The target is a DUF6894 domain-containing protein from Rubellimicrobium, possibly a single domain of it: MPRYFFNIEGGPYAESADGTDLKGPEEARAAAVTLAGEMLKGIDGQFWGEPEWRLHVTDQQGATACTLPITGTMGGA

The starting binder is an antibody Fv, numbered sequentially along each chain: VH: EVQLLESGGGLVQPGGSLRLSCAASGFPFRLFPMNWVRQAPGKGLEWVSSISSSGGSTYYADSLKGRFTISRDNSKNTLYLQMNSLRAEDTAVYYCARDLFNTPIIWGQGTLVTVSS VL: QSVLTQPPSASGTPGQRVTISCTGTSSLIGEGNYVSWYQQLPGTAPKLLIYGNRFRYSGVPNRFSGSKSGTSASLAISGLRSEDFADYYCGTYDSSERSDVFGGGTRLEIK

A model of the two together, with the target as the first chain:
């Protein structure tokens, strides 16, 4: 089963050293959304005012399966 | 709701064996690395073992000296710890914890293991 | 013996601020390391308070804060309340050993 590596850039977590075995790139992209959701639930309102962070997913060869940039823009006050 | 429920603790004699289970619910278990962490009575937290989301990689504290085996069954959403050659110093509450990017973020309630003659 | 050093106890009075330290080597609390903090109320399991050095986990009151400088991390609790009586642990991930490392714990008493 192919292995995918989930790396955080700019976010509140260290990059993962261990990979996740998934069926292919479609499942890897779905997992990225799931993991990003867990991160967003944890950071809660502290998300606002932080720089953009990115979830970058690679396969065993280092090829990118997806990049999920996460940012927010507050409306006018 | 995310839940982790440990079971399988009890009283065992030195040299005995015990298998702990951690039943997981409320999240896609197969995507998350898992940990066992123990706490001897009146003592601090001690990491025991970790397992990758697939079960393909396992890691253990040096103090265990090959006596414990972590495993998981992703089809049953269950984490396991096989403990062999148990010693008095293994007496502790054993917690399972869900990892997120190298941080144990959600902890179960623990199961007590007592190793005594 | 823990390789992350915390004072064994701390105390404060209601309404005051207390700081709990956690120190280690540069390989455990250094530029590339993220520190977490856990609260363990009497008779209960640990609960995550702080992760990524300074972020409160969802549901944690904003009177809890974390910081890291050099090879030292701190948990600060402002506006102390009687329910803050607990043991507090710092934690890191040791990438070379692929292991979690916890401090020895600090018993916080509210006087």
């Amino acid at each position: 089963m192919p292995r995918y590596f989930f790396n955080i850039e700019g976010g509140p977590y260290a990059e993962s050293a261990d990979g996740t075995d998934l069926k292919g790139p479609e499942e890897a992209r779905a997992a990225a959304v799931t993991l990003a959701g867990e991160m967003l639930k944890g950071i809660d309102g502290q998300f606002w005012g932080e720089p953009e962070w990115r979830l970058h997913v690679t396969d065993q060869q280092g090829a990118t399966a997806c990049t999920l940039p996460i940012t927010g823009t507050m409306g006018g006050a | 709701e995310v839940q982790l429920l440990e079971s399988g603790g009890g009283l065992v004699q030195p040299g005995g064996s015990l298998r702990l289970s951690c039943a997981a619910s409320g999240f896609p278990f197969r995507l998350f690395p898992m940990n066992w962490v123990r706490q001897a009575p009146g003592k601090g937290l001690e990491w025991v073992s970790s397992i990758s989301s697939s079960g393909g990689s396992t890691y253990y504290a040096d103090s265990l000296k090959g006596r414990f085996t972590i495993s998981r069954d992703n089809s049953k959403n269950t984490l396991y710890l096989q403990m062999n050659s148990l010693r008095a110093e293994d007496t502790a509450v054993y917690y399972c914890a869900r990892d997120l990017f190298n941080t144990p973020i959600i902890w179960g309630q623990g199961t007590l293991v007592t190793v005594s003659s | 013996q823990s390789v992350l050093t915390q004072p064994p106890s701390a105390s404060g009075t209601p309404g005051q601020r207390v700081t709990i330290s956690c120190t280690g080597t540069s390989s455990l609390i250094g530029e590339g390391n993220y520190v977490s903090w856990y609260q363990q109320l009497p008779g209960t399991a640990p609960k995550l308070l702080i992760y990524g050095n300074r972020f409160r986990y969802s549901g944690v009151p904003n009177r809890f804060s974390g910081s890291k400088s050099g090879t030292s991390a701190s948990l600060a609790i402002s506006g102390l309340r009687s329910e803050d009586f607990a043991d507090y642990y710092c934690g890191t991930y040791d990438s070379s050993e692929r292991s979690d490392v916890f401090g020895g714990g600090t018993r916080l008493e509210i006087k």

The site spans a helix, the neighbouring strands and several loops. Heavy-chain L100 and F101 meet a largely hydrophobic patch that includes target F6, I8, Y13 and M39, while heavy-chain CDR-H2 lies along target D18, T20 and D21. Light-chain CDR-L2 covers target P12, G42, I43 and E50. Every structure and binding outcome here comes from computation rather than experiment. Each variant is compared with the working design, the best so far.

Predicted binding after heavy-chain S54→D and light-chain F55→H/D100→T is greatly reduced. The variant has no reliable pose, so only the old contacts offer clues. Heavy-chain S54 hydrogen-bonds to target D21, which an aspartate might repel. Light-chain F55 rests on target P12, I43 and E50, where histidine would offer a smaller, more polar ring. Light-chain D100 has no stable contact to lose.

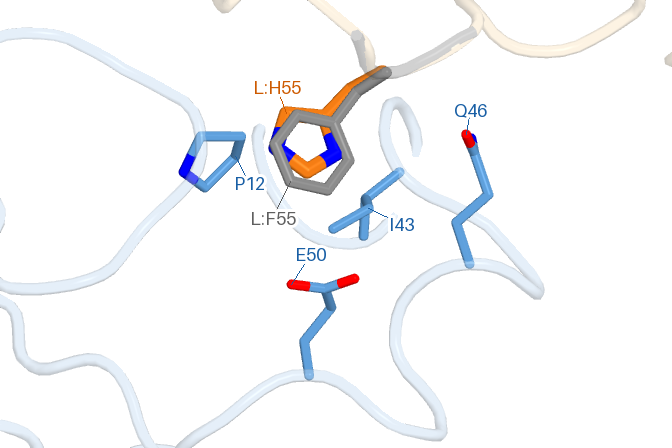
Light-chain F55→H is overlaid on the earlier pose near target P12, I43, Q46 and E50, with the old side chain gray, the new one orange and target residues blue. Only one of the repeated predictions is pictured each time, with dashes for its possible hydrogen bonds; only those that persist from model to model count as bonds in the text.

Following heavy-chain F101→N and light-chain F55→G/R56→K, the binder is predicted to bind much more weakly. Again the model cannot place it with confidence. Heavy-chain F101 normally lies against target F6, I8, Y13, S16 and M39, and removing both phenylalanines plausibly strips hydrophobic surface from both chains. Light-chain R56 bonds to target Q46 through its backbone, which lysine could also supply.

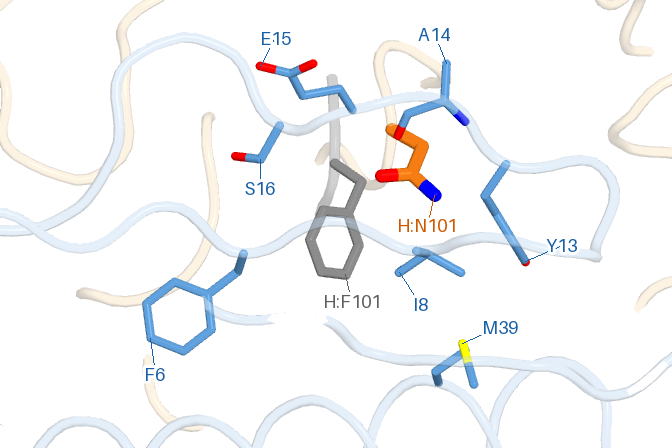
Heavy-chain F101→N is shown with target F6, I8, Y13 and M39.

With heavy-chain L100→F/N102→G and light-chain F55→K, the complex is expected to form less readily. Heavy-chain F100 trades contact with target E38 for I8, L35 and M39, but G102 loses the hydrogen bond to the target E15 backbone. Light-chain K55 forms a salt bridge with target E50 and leaves I43. These losses may outweigh the added packing.

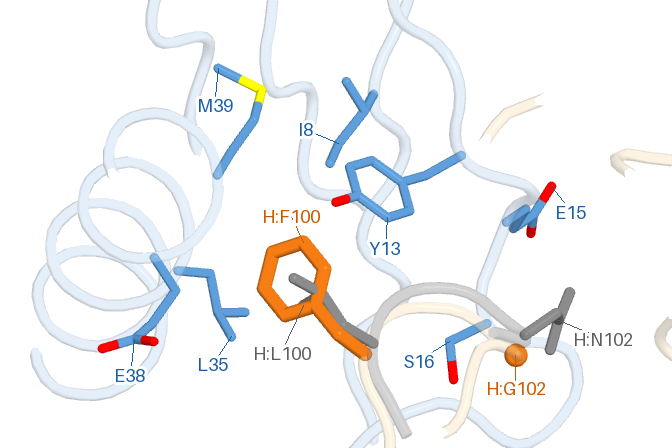
Heavy-chain L100→F/N102→G is shown with target I8, Y13, E15, L35, E38 and M39.

Modelled binding after heavy-chain L31→M/S53→T and light-chain Y93→R is reduced. Heavy-chain M31 keeps target A31 but no longer reaches T34, and heavy-chain T53 merely touches target T20 where serine made a hydrogen bond. The heavy-chain N102 bond to target E15 also disappears. Light-chain position 93 stays clear of the target, so the heavy-chain losses are the likelier cause.

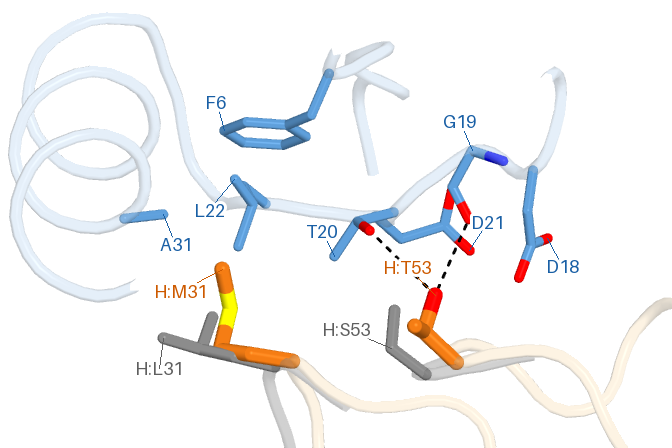
Heavy-chain L31→M/S53→T is shown with target D18, T20, D21 and A31.

Following heavy-chain P28→R/Y59→R/F101→H and light-chain R54→K, the binder is expected to bind more weakly. Heavy-chain H101 retains only target I8 from the broad patch that phenylalanine covered, and R59 gives up tyrosine's packing and hydrogen bond with target D18. A new hydrogen bond from heavy-chain R28 to target T34 apparently cannot compensate. Light-chain K54 preserves the salt bridge to target E50.

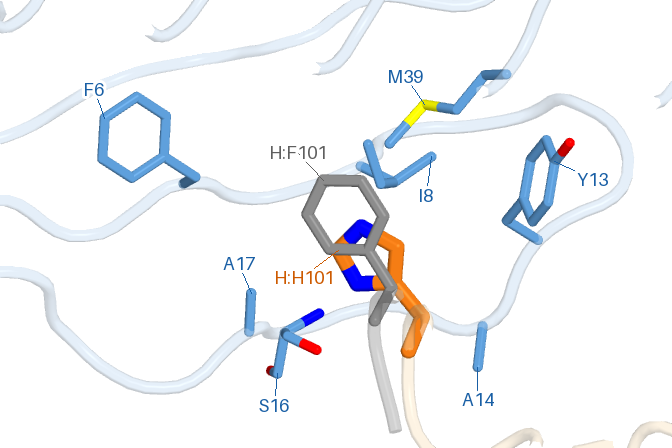
Heavy-chain F101→H is shown with target F6, I8, Y13, S16 and M39.

If the binder undergoes heavy-chain L100→F and light-chain Y51→L, the complex is predicted to form much more readily. Heavy-chain F100 keeps target Y13 and E38 and extends to L35 and M39, suggesting that the larger ring fills the space beside the helix better. Light-chain L51, in the framework, lies against target Y13 and I43 but loses P12 and the bond to the I43 backbone. Both mutations enter the working design.

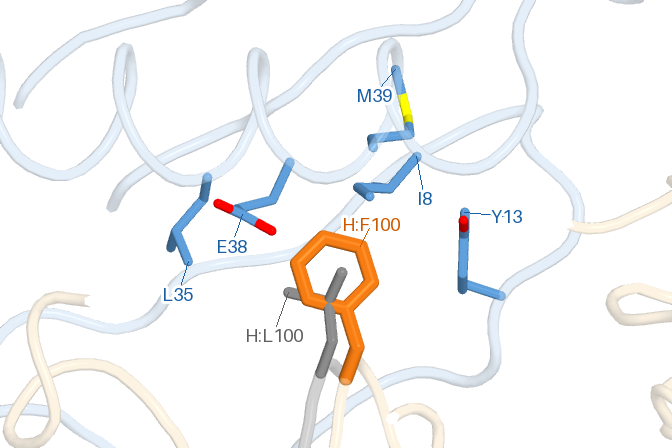
Heavy-chain L100→F is shown with target I8, Y13, L35, E38 and M39.

Computed binding after heavy-chain F100→L and light-chain F55→R is reduced. The restored leucine falls short of target L35. Light-chain R55 gains a salt bridge to target E50, a bond to the Q46 backbone and contact with I43, but leaves W53. As with lysine here, pairing with target E50 does not ensure a better design.

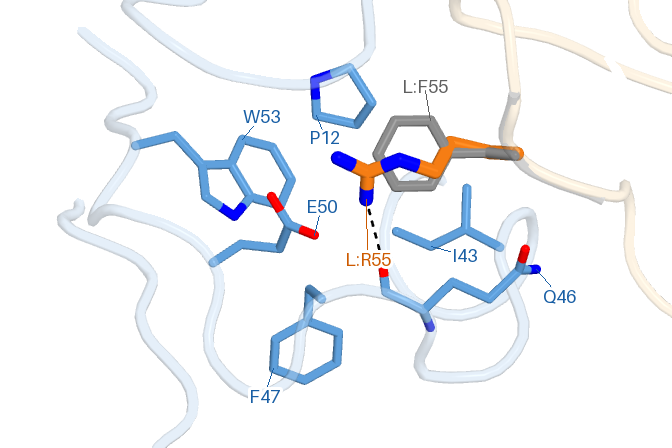
Light-chain F55→R is shown with target P12, I43, Q46, E50 and W53.

Following heavy-chain F100→L and light-chain N33→D, the binder is again predicted to bind more weakly. Neither residue at light-chain position 33 contacts the target steadily, while heavy-chain L100 once more loses target L35. This points toward phenylalanine at position 100, although an indirect effect of the added charge remains possible.

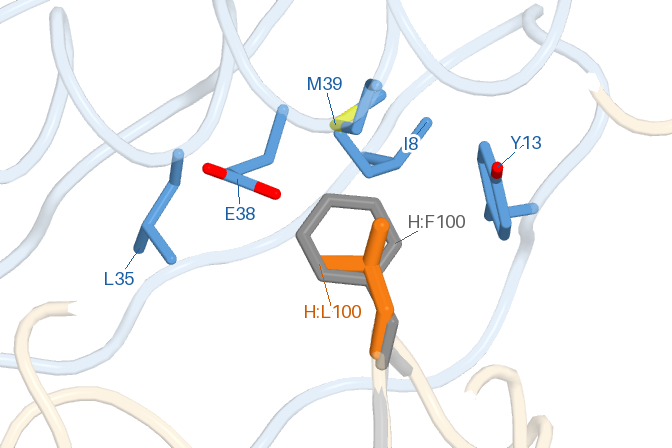
Heavy-chain F100→L is shown with target I8, Y13, L35, E38 and M39.

With heavy-chain S54→E/G56→D and light-chain L51→Y/N53→D, the complex is expected to form more readily. Heavy-chain D56 makes a salt bridge to target R3, where glycine had no contact. Heavy-chain E54, whose predecessor touched only target D21, lies along R3, T20 and D21 and bonds to the D21 backbone. Target R3 may offset the like charge of D21. Light-chain Y51 keeps target Y13 but not I43, and light-chain D53 makes no lasting contact. All four mutations are carried forward, and the return of tyrosine suggests that light-chain L51 was dispensable.

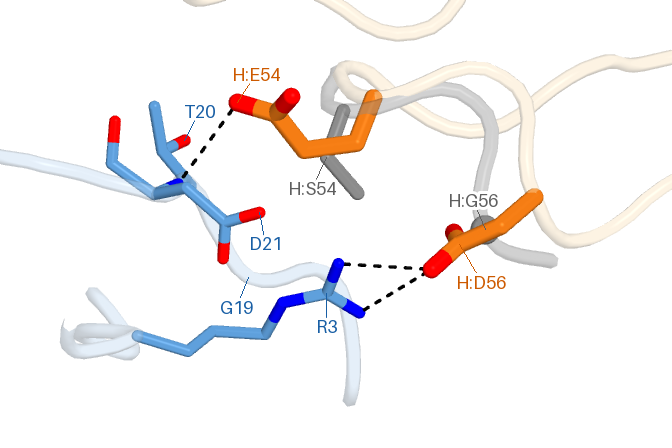
Heavy-chain S54→E/G56→D is shown with target R3, G19, T20 and D21.

Predicted binding after light-chain Y51→P/S58→N is reduced. Light-chain P51 keeps target Y13 and adds G42. Light-chain N58 shifts the backbone hydrogen bond from target G42 to K41 and also bonds to D44. These local contacts hardly explain the decline, but heavy-chain P33 and S53 lose their hold on target D18, hinting at a shifted fit.

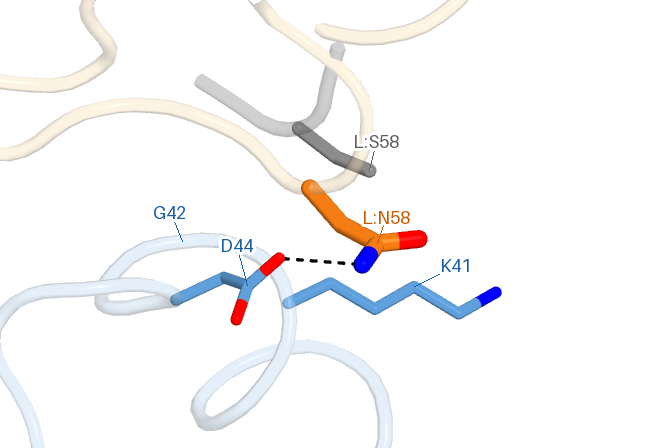
Light-chain S58→N is shown with target K41, G42 and D44.

Following heavy-chain F32→L/P104→N and light-chain F55→Y, the binder is predicted to bind more strongly. Light-chain Y55 preserves the ring's packing on target P12, I43, E50 and W53, and its hydroxyl allows a hydrogen bond to E50. Heavy-chain L32 keeps target L35 and releases E38, against which heavy-chain P28 and R98 now pack. Heavy-chain N104 only grazes target Y13. The three mutations join the working design, with their separate contributions unresolved.

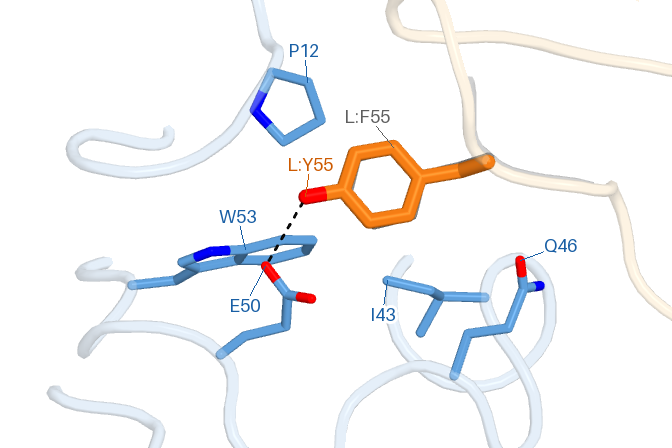
Light-chain F55→Y is shown with target P12, I43, Q46, E50 and W53.

If the binder undergoes heavy-chain P28→S and light-chain Y57→F, the complex is expected to form far less readily. Heavy-chain P28 sits against target T34 and E38, which serine scarcely reaches, and heavy-chain contacts with target D18 rearrange. Light-chain F57 still rests on target G42. Proline may both cover the helix and stiffen CDR-H1, though the contacts do not fully explain so large a drop.

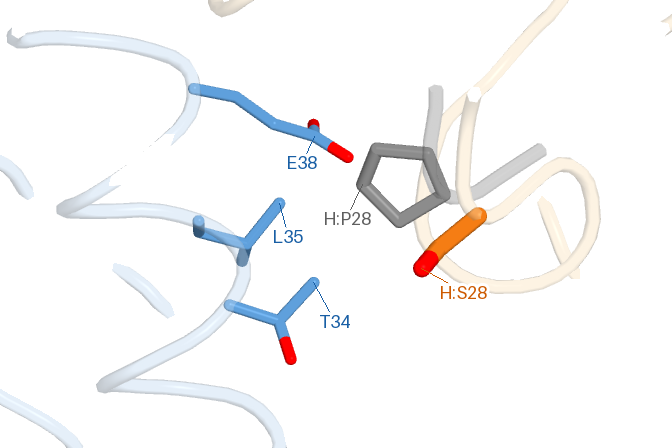
Heavy-chain P28→S is shown with target T34, L35 and E38.

Modelled binding after heavy-chain L31→Q/F100→L and light-chain R56→E is greatly reduced, and no dependable pose emerges. Glutamine would put a polar amide where heavy-chain L31 meets target T20, A31, T34 and L35. Leucine shrinks the heavy-chain ring that lies on target I8, Y13, E38 and M39. Light-chain E56 reverses a charge near target Q46, on an already acidic surface. Any of these could contribute.

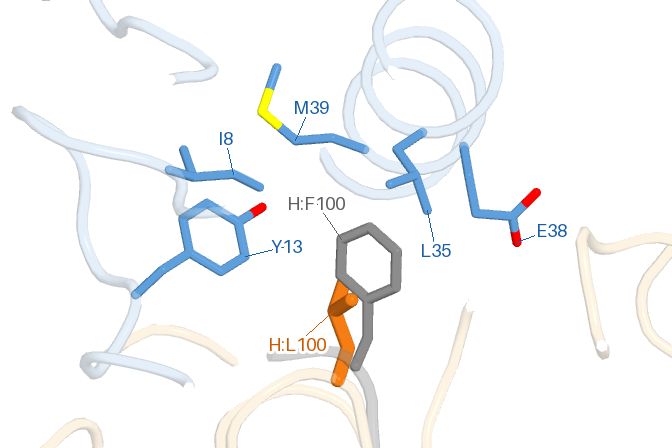
Heavy-chain F100→L is overlaid on the earlier pose with target I8, Y13, L35, E38 and M39.

Following heavy-chain L31→F/F101→Y and light-chain G32→S/R56→K, the binder is expected to bind more weakly. Heavy-chain F31 loses target T34. Heavy-chain Y101 bonds to the backbones of target F6 and A14 but leaves N7 and L35, and neighbouring heavy-chain N102 and T103 lose their bonds to target E15 and A14. The hydroxyl may displace CDR-H3. Light-chain S32 stays off the target, and K56 keeps the backbone bond to target Q46.

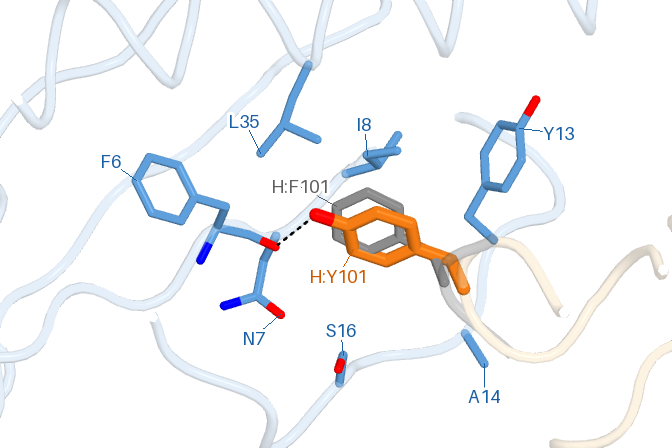
Heavy-chain F101→Y is shown with target F6, N7, I8, Y13, A14 and L35.

With heavy-chain E54→K/N104→I, the complex is predicted to form less readily. Heavy-chain K54 makes a salt bridge to target D21, but brings positive charge close to R3 and gives up T20 and the D21 backbone bond. Heavy-chain I104 loses only a glancing contact with target Y13. Relieving one like-charge pair seems to create another, with poorer packing.

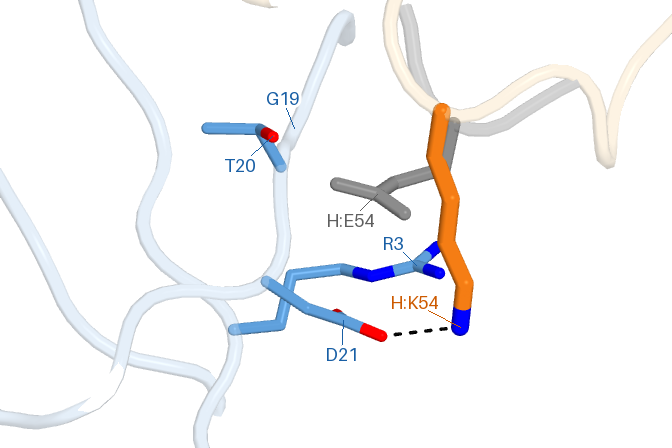
Heavy-chain E54→K is shown with target R3, G19, T20 and D21.

The best design overall carries heavy-chain F32→L/S54→E/G56→D/L100→F/P104→N and light-chain N53→D/F55→Y. It has a confidently modelled interface and is predicted to bind far better than the starting antibody.

Its sequence is: VH: EVQLLESGGGLVQPGGSLRLSCAASGFPFRLLPMNWVRQAPGKGLEWVSSISSEGDSTYYADSLKGRFTISRDNSKNTLYLQMNSLRAEDTAVYYCARDFFNTNIIWGQGTLVTVSS VL: QSVLTQPPSASGTPGQRVTISCTGTSSLIGEGNYVSWYQQLPGTAPKLLIYGDRYRYSGVPNRFSGSKSGTSASLAISGLRSEDFADYYCGTYDSSERSDVFGGGTRLEIK

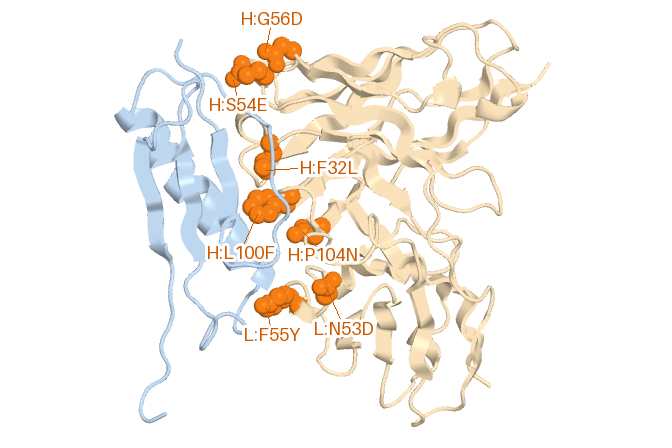
The whole final complex shows the target in pale blue and the binder in pale orange, with side chains that differ from the start as orange spheres.

The predictions favor phenylalanines at heavy-chain 100 and 101, against the target patch around F6, I8, Y13, L35 and M39. Along the target helix they favor heavy-chain P28, leucines at 31 and 32, and R98 paired with target E38. Acidic residues at heavy-chain 54 and 56 suit target R3, while heavy-chain S53 and N102 supply hydrogen bonds to the target loop running from E15 to T20. Light-chain 55 fares best as tyrosine, covering target P12, I43 and W53 while bonding to E50, with light-chain S58 holding the target G42 backbone.

Because mutations come in groups, these preferences are inferences. The predictions argue against shrinking or adding polarity to the central heavy-chain phenylalanines, replacing heavy-chain P28 or L31, placing positive charge beside target R3, or trading the ring at light-chain 55 for a salt bridge.